User: One phenylalanine on my target catches my eye, because three side chains of my 63-residue minibinder seem to crowd around it. The target is a DUF1367 family protein from Pseudomonadota. What is holding the two together?
Target sequence: MQFDLVKHPGGVFALADDIDLPRINRFKTGLTYTAEIKLSRHPIFHQKMFVFFKFCFSYWAAERLGLDCMDEKSQFDRFRKDLTILAGFYEQTMRLDGTIRTEAKSLSFASMEQEEFESCYSAMINAAIKHVFANTKDQSILNRLQAFF
Starting binder: MSEEMELLNFVEGQFSEEDQRVHADQIDRIRRKIRNGEATADEIDEDIWFLLEDVWFYEERNQ

Modelled complex:
Amino acid sequence: MQFDLVKHPGGVFALADDIDLPRINRFKTGLTYTAEIKLSRHPIFHQKMFVFFKFCFSYWAAERLGLDCMDEKSQFDRFRKDLTILAGFYEQTMRLDGTIRTEAKSLSFASMEQEEFESCYSAMINAAIKHVFANTKDQSILNRLQAFF
Amino acid sequence: MSEEMELLNFVEGQFSEEDQRVHADQIDRIRRKIRNGEATADEIDEDIWFLLEDVWFYEERNQ
Repeated sequence: MQFDLVKHPGGVFALADDIDLPRINRFKTGLTYTAEIKLSRHPIFHQKMFVFFKFCFSYWAAERLGLDCMDEKSQFDRFRKDLTILAGFYEQTMRLDGTIRTEAKSLSFASMEQEEFESCYSAMINAAIKHVFANTKDQSILNRLQAFF
Repeated sequence: MSEEMELLNFVEGQFSEEDQRVHADQIDRIRRKIRNGEATADEIDEDIWFLLEDVWFYEERNQ
């Protein structure tokens, strides 16, 4: 039996949705229960992708001598979006002058099944190998990139 | 609960108590946008990315 939970301040877990209230009534107040709590699949995917982007950015930035970036956050944000575009997740619109604007898609993990998420991170890893790690054959780097997911 | 609210709660729960305190106003603004329907899902996702980045670079500067 599974329930979606939200952690509140003070170490309290509560139902994420009140539609599950009738199902939880099978448990008696005051009794001790053992539960296995797993992160929701969607927040886990988001967190894995963020840690992956941090690793790739730190590697990329380490070789940029004399980078006069007044805002490292803005540099990371552009790096994240550029890698997303290079992985094939982009939208195109036309500017008033007829040139094409390419922008990174927002990666919504909310609706992704496991197979869809695997396709997404595989595309991201391939883009990183090509554009950040210069098509490296270093198995240590390749294994590290796979391990984020 | 919306998937955006679920994500915000998860992300907030990973922050230290200091990070939650320092960024409380930003977190509260995002939460209000979700509750009030004032932003699209894409806009909220981007706000959450910016929050994660703000917290990360705050931690980097204050190590």

Advisor: That phenylalanine is the target's F50, and the binder's W49, L52 and W56, all on helix 3, touch it. W49 also reaches the target's H46, M49, F53 and R80. Further along helix 3, F57 lies against the target's E72, K73 and F76, while E46, E53 and D54 pair with its basic residues. Helix 1 adds E3, E6, L7 and F10, mostly around the target's P43. Treat every structure and every binding effect here as a reasonable computed guess, not a measurement; whether any design really binds is unknown.

User: Take F50->K, on the binder's helix 3. Is that mutant a stronger binder than the best design so far, or a weaker one?

Advisor: Neither; it is predicted to bind about equally, so the starting design stays the best so far. The binder's F50 rests on the target's D77. K50 stays there and adds a salt bridge, but it also sits near K81, another positive charge. Perhaps the attraction and the repulsion roughly cancel.

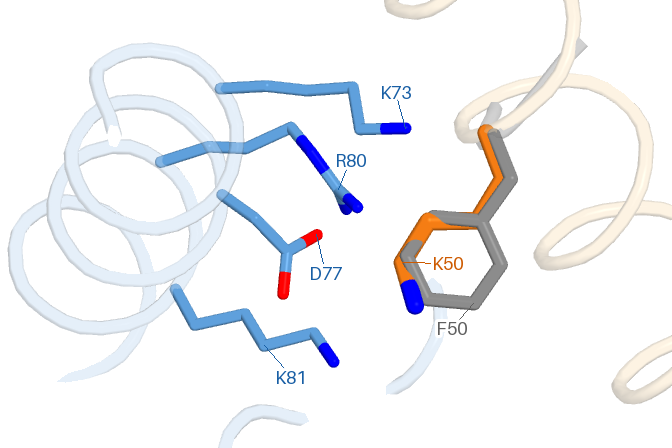
The F50->K mutation, with the old side chain in gray, the new one in orange and the target's K73, D77, R80 and K81 in blue. Throughout, dashed lines are the polar contacts of just the one model drawn; the text counts only contacts that most of the models share.

User: Does W56->Y/F57->G, near the end of helix 3, raise, lower or preserve binding?

Advisor: It lowers it, by a large margin in the predictions, and neither mutation is kept. W56 touches the target's F50, K54 and F76, and F57 touches E72, K73 and F76. The mutant's predicted pose is too uncertain to read new contacts from. A likely factor is lost aromatic surface, since glycine has no side chain to offer, but the pair doesn't show which mutation matters more.

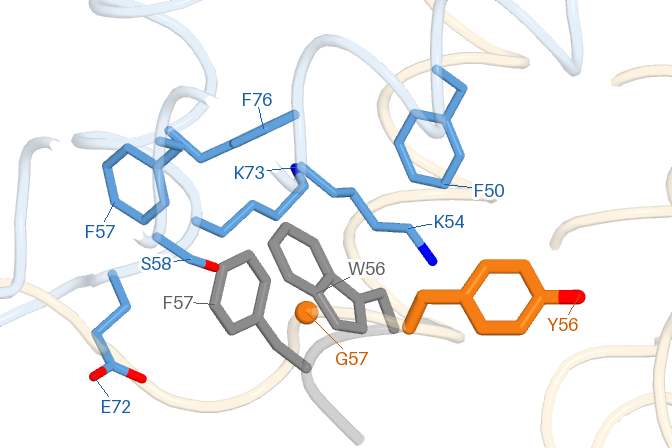
W56->Y/F57->G laid onto the earlier design's pose, with the target's F50, K54, F57, S58, E72, K73 and F76.

User: True or false: E6->A/D54->R would boost the binder's affinity for the target.

Advisor: False; predicted affinity goes down, and far down, so the best design so far is unchanged. E6, on helix 1, hydrogen-bonds to the target's S40 and touches P43. D54, on helix 3, forms a salt bridge with K73. No trustworthy pose emerges for the mutant, but R54 would probably put a positive charge near the positive K73. The share due to E6->A can't be separated.

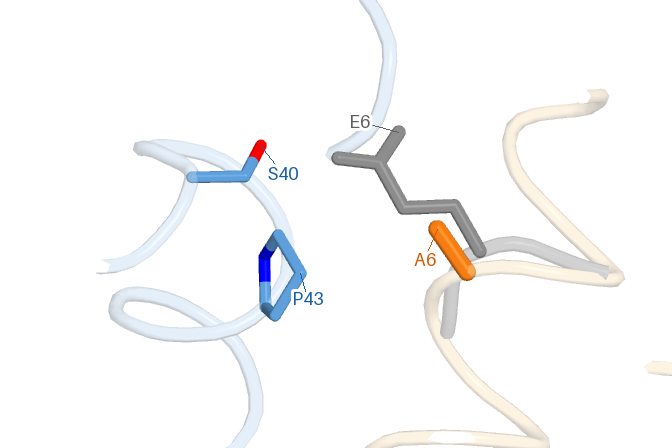
The E6->A mutation laid onto the earlier design's pose, with the target's S40 and P43.

User: Should I prioritize E3->Q/F50->K, which pairs a helix 1 mutation with the lysine we discussed?

Advisor: Yes, prioritize it; binding is predicted to rise, and both mutations carry forward. Q3 keeps E3's contact with the target's A110, and its backbone hydrogen-bonds to H42. K50 still touches D77, with K81 nearby. F50->K alone comes out level, so the gain seems to need Q3, though E3->Q is not tested by itself. The backbone bond can't be the whole reason, because it also appears with E3 in the F50->K mutant.

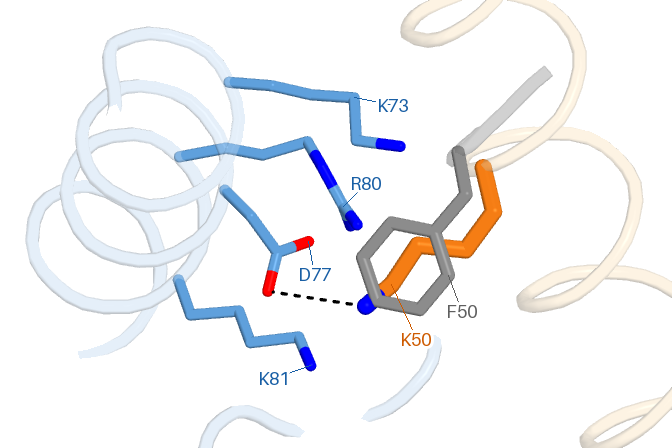
The F50->K mutation in the E3->Q/F50->K mutant, with the target's K73, D77, R80 and K81.

User: I'm deciding whether to order F10->M/E46->D. Does it bind better or worse than the best design so far?

Advisor: Worse, and by a lot, according to the predictions; F10 and E46 stay. On helix 1, F10 nestles against the target's L39, P43 and Q47. On helix 3, E46 forms salt bridges with R80 and K81. The new contacts can't be read with any confidence. Methionine gives up the aromatic ring and aspartate is a shorter acid, so either change could plausibly hurt.

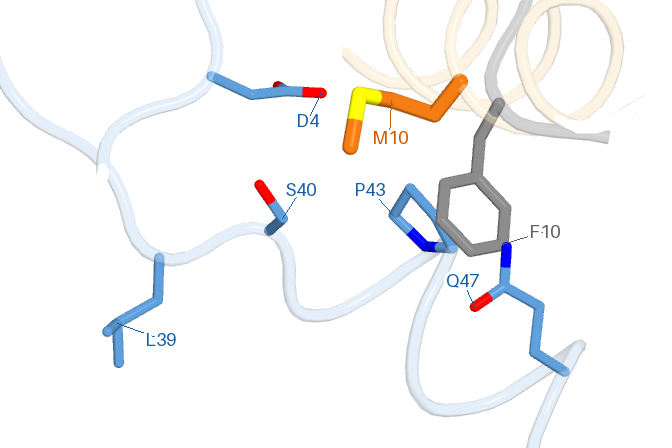
The F10->M mutation, with the target's D4, L39, S40, P43 and Q47.

User: What's the verdict on D54->G/F57->H, both on helix 3?

Advisor: Unfavorable: much weaker predicted binding, and neither mutation is adopted. D54 supplies the salt bridge to the target's K73, and F57 covers E72, K73 and F76. The modelled pose is unreliable, but glycine certainly removes the negative charge, and histidine is smaller and more polar than phenylalanine. Which loss dominates is unresolved.

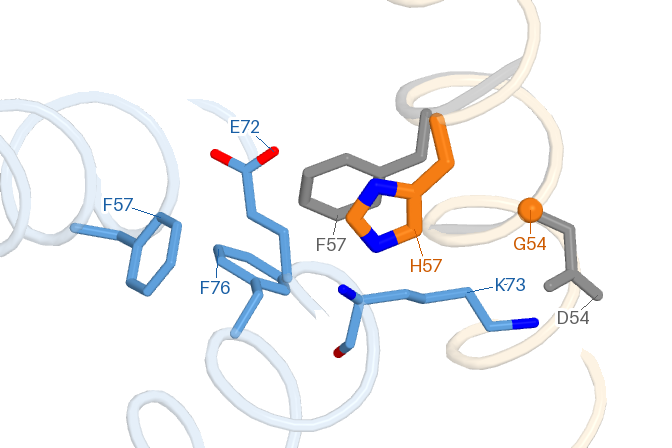
D54->G/F57->H laid onto the earlier design's pose, with the target's F57, E72, K73 and F76.

User: Which describes Q3->E/E53->R better, a stronger binder or a weaker one? It puts the original E3 back and changes a helix 3 acid.

Advisor: A weaker one, by a wide margin in the predictions, so Q3 and E53 remain. E53 touches the target's K73, F76 and D77 and forms a salt bridge with R80, while Q3 sits by H42 and A110. The mutant has no dependable pose. One suspicion is that R53 is repelled by K73 and R80, but this pair alone can't assign the blame.

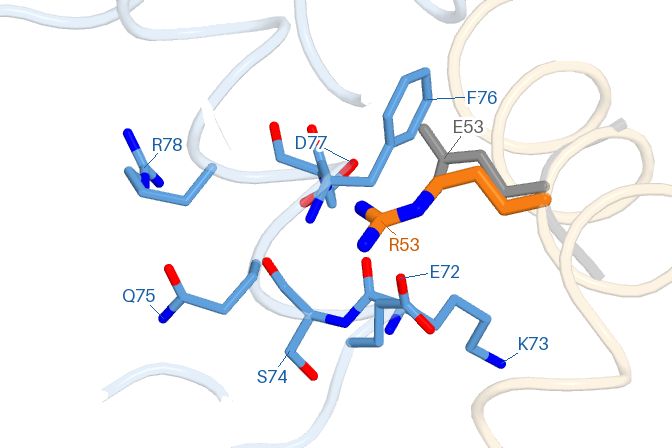
The E53->R mutation from the Q3->E/E53->R mutant, laid onto the earlier design's pose, with the target's E72, K73, S74, Q75, F76, D77 and R78.

User: Then take E53->R alone, with Q3 kept. Does it raise, lower or preserve binding?

Advisor: It lowers it, again by a large predicted margin, and E53 stays. This isolates the mutation: reversing the charge at 53 is enough for a severe loss. Again the pose is too unsure for new contacts, but trading a partner of the target's R80 for another positive charge is a reasonable explanation.

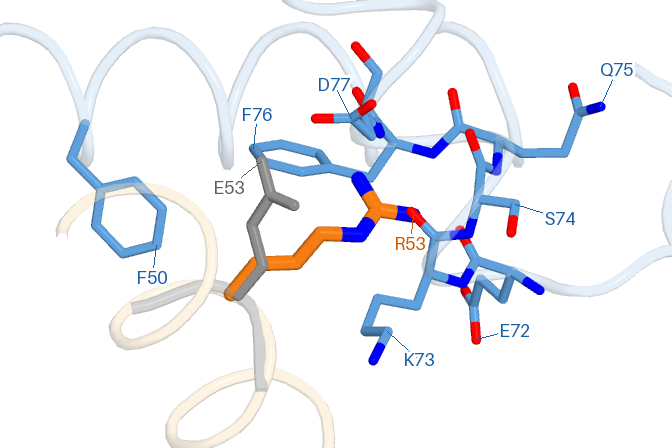
The E53->R mutation laid onto the earlier design's pose, with the target's F50, E72, K73, S74, Q75, F76 and D77.

User: True or false: E53->I/W56->F boosts affinity.

Advisor: False; predicted affinity goes down, and the best design so far stands. I53 still touches the target's K73, F76 and D77 but lacks the salt bridge with R80. F56 keeps F50 and loses K54 and F76. The whole pose also shifts: E6 loses S40 and P43, F10 loses Q47, and D45 gains H46 and S108. The missing charge and the smaller ring may both contribute.

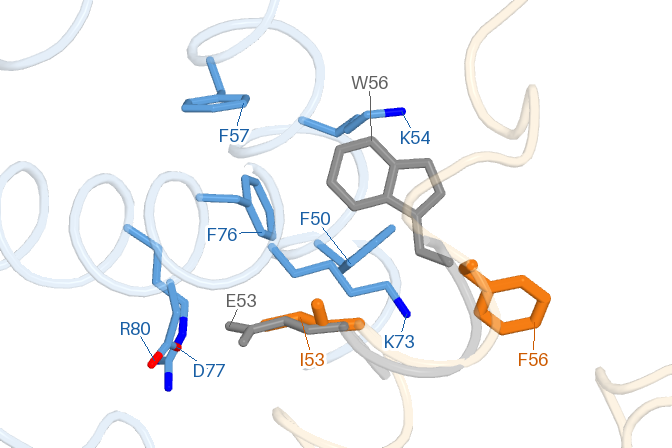
E53->I/W56->F, with the target's F50, K54, F57, K73, F76, D77 and R80.

User: Should I prioritize K50->E/L52->Y?

Advisor: No, deprioritize it; binding is predicted to fall, and K50 and L52 stay. E50 swaps K50's contact with the target's D77 for a salt bridge with K73. Y52 keeps L52's contact with F50 and adds H46 and Q47, while D45 gains hydrogen bonds to S108 and the backbone of F109. Against that, E6 loses its bond to S40, E53 its contact with D77, and D54 some contact with K73. This mix of gains and losses doesn't clearly explain the drop.

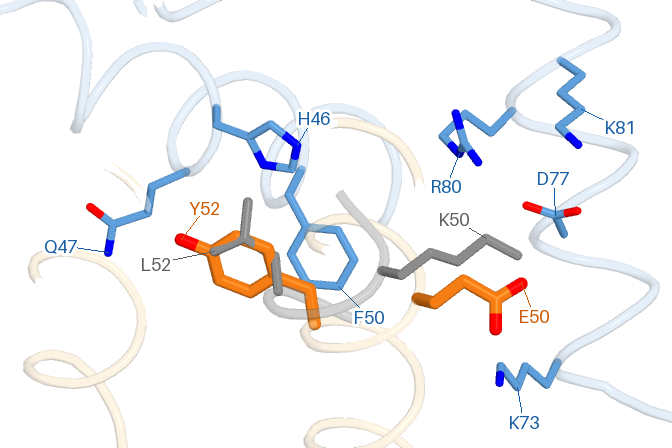
K50->E/L52->Y, with the target's H46, Q47, F50, K73, D77, R80 and K81.

User: Would ordering M1->L/E53->D get me a better or a worse binder?

Advisor: Worse, with a large predicted drop, so both residues stay as they are. M1, in the loop at the start of the chain, only grazes the target's D4 and A16. E53 has the larger role, with its salt bridge to R80. D53 keeps the negative charge on a shorter side chain, which may not reach as well. The pose is too doubtful to check, and the mutations aren't separated.

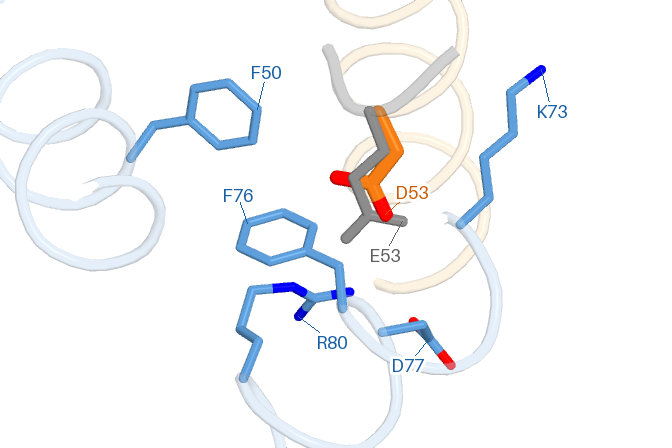
The E53->D mutation, with the target's F50, K73, F76, D77 and R80.

User: What's the verdict on I48->M, in the middle of helix 3?

Advisor: Unfavorable: weaker predicted binding, and I48 stays. Both isoleucine and methionine make only slight contact with the target's H46. Elsewhere E6 loses P43 and E53 loses K73, while W49 gains F109. The contacts at position 48 don't account for the result.

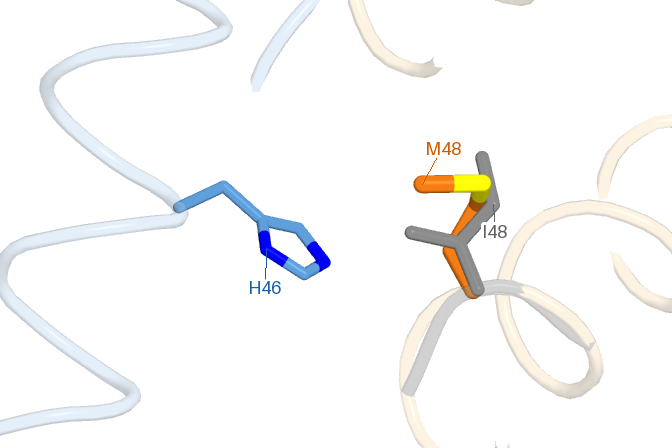
The I48->M mutation, with the old binder laid onto the new pose and the target's H46 shown.

User: Is F10->Y/F57->Y a stronger binder or a weaker one? It adds a hydroxyl to a phenylalanine on each helix.

Advisor: A weaker one, and far weaker in the predictions, so both phenylalanines stay. F10 lies against the target's L39, P43 and Q47, and F57 against E72, K73 and F76. The new pose can't be trusted. Tyrosine keeps the ring, so the added polar group may be poorly tolerated at one site or both.

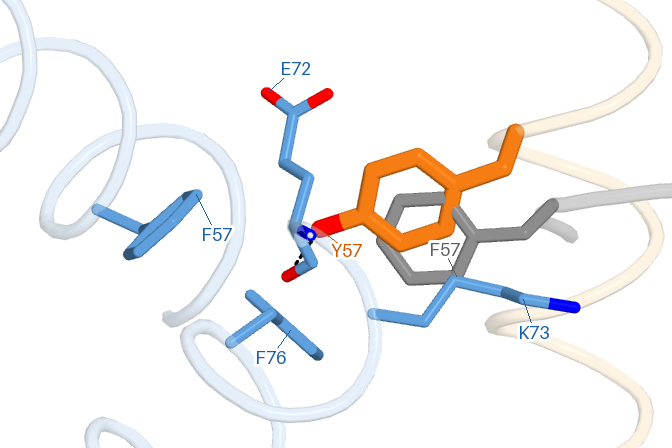
The F57->Y mutation, with the target's F57, E72, K73 and F76.

User: Does L52->Q raise, lower or preserve binding?

Advisor: It raises it, in the predictions, and Q52 joins Q3 and K50 in the best design so far. L52 touches only the target's F50. Q52 keeps that contact and adds hydrogen bonds to H46 and Q47, a likely source of the gain because leucine's side chain can't form them. Meanwhile W56 trades the target's F50 for its F57, and E6 loses P43.

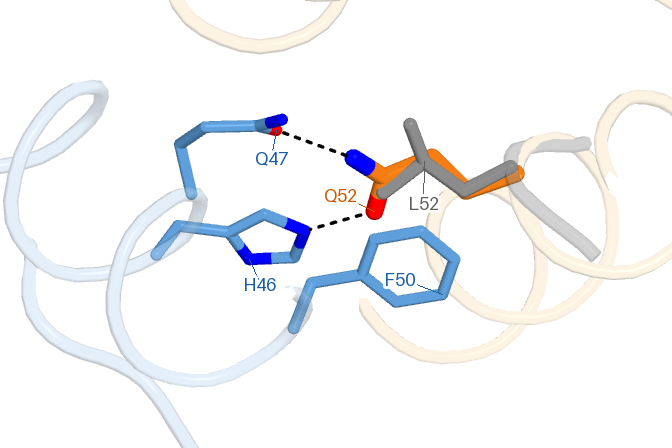
The L52->Q mutation, with the target's H46, Q47 and F50.

User: True or false: F57->W/R61->K boosts affinity.

Advisor: False; predicted affinity goes down, and neither mutation is kept. W57 holds on to the target's E72 and K73 and gains its F57, but loses F76. Position 61 has no steady contact before or after, and E6 regains P43. Tryptophan's bulk may suit this spot less well, though the pair leaves that unproven.

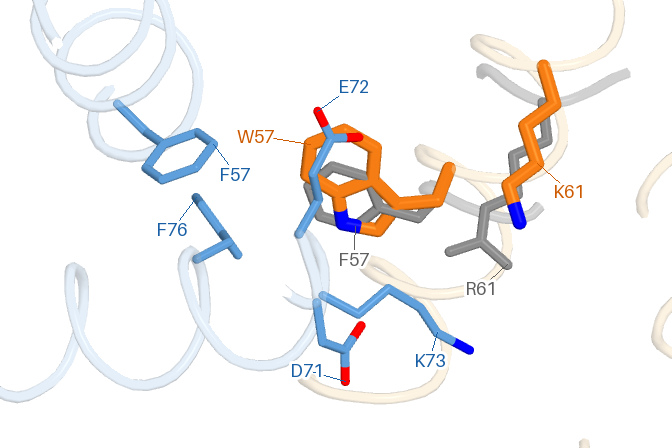
F57->W/R61->K, with the target's F57, D71, E72, K73 and F76.

User: Should I prioritize E6->K/E53->G?

Advisor: Yes, prioritize it; binding is predicted to rise, and both mutations carry forward. E6 hydrogen-bonds to the target's S40 and touches H42. K6 gives up S40, keeps H42 and gains a salt bridge with D4. G53 loses the salt bridge with R80 and only brushes F50 and F76. The new charge pair with D4 may outweigh those losses, but the mutations aren't tested apart.

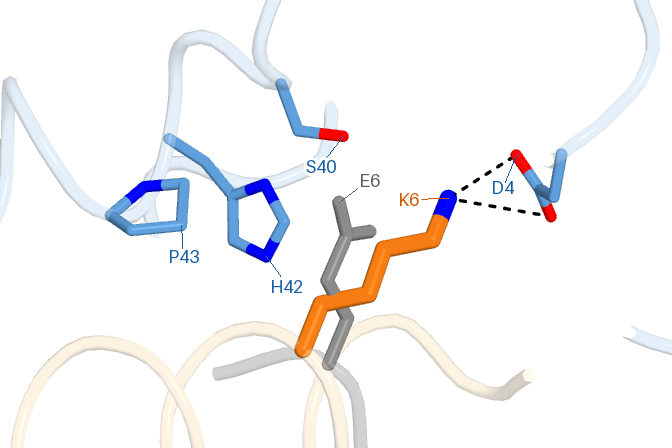
The E6->K mutation, with the target's D4, S40, H42 and P43.

User: So where does the design stand, and what does this target want from a binder?

Advisor: The overall best combines E3->Q, E6->K, F50->K, L52->Q and E53->G, and it is predicted to bind far better than the start.
Final binder: MSQEMKLLNFVEGQFSEEDQRVHADQIDRIRRKIRNGEATADEIDEDIWKLQGDVWFYEERNQ

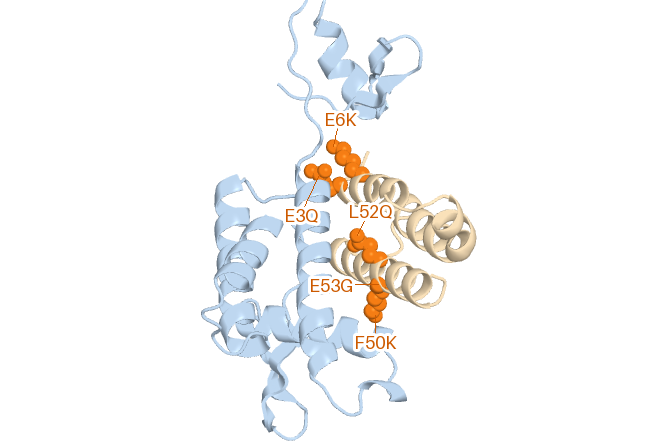
The whole final complex, target in pale blue and binder in pale orange, with the side chains that differ from the start as orange spheres.

User: And the lessons?

Advisor: The predictions favor an aromatic core on helix 3. W49 spans the target's H46, M49, F50, F53 and R80 and is never varied here. F57 looks demanding: every mutant with G, H, Y or W there does worse, though always alongside a second mutation. W56 and helix 1's F10 also look worth keeping, on similarly paired evidence.

Around that core, match charges. Keep acids at 46 and 54, facing the target's R80 and K81 and its K73. A lysine at 6 can meet D4. At 50, lysine is no better than phenylalanine alone, but it features in the improved designs.

At 52, favor a side chain that can hydrogen-bond to H46 and Q47 while still touching F50; glutamine does so and helps by itself. At 53, avoid arginine, which is badly predicted even alone. Glycine is acceptable there alongside K6, so the original glutamate isn't essential. Leave I48 alone too, even though its contacts don't say why.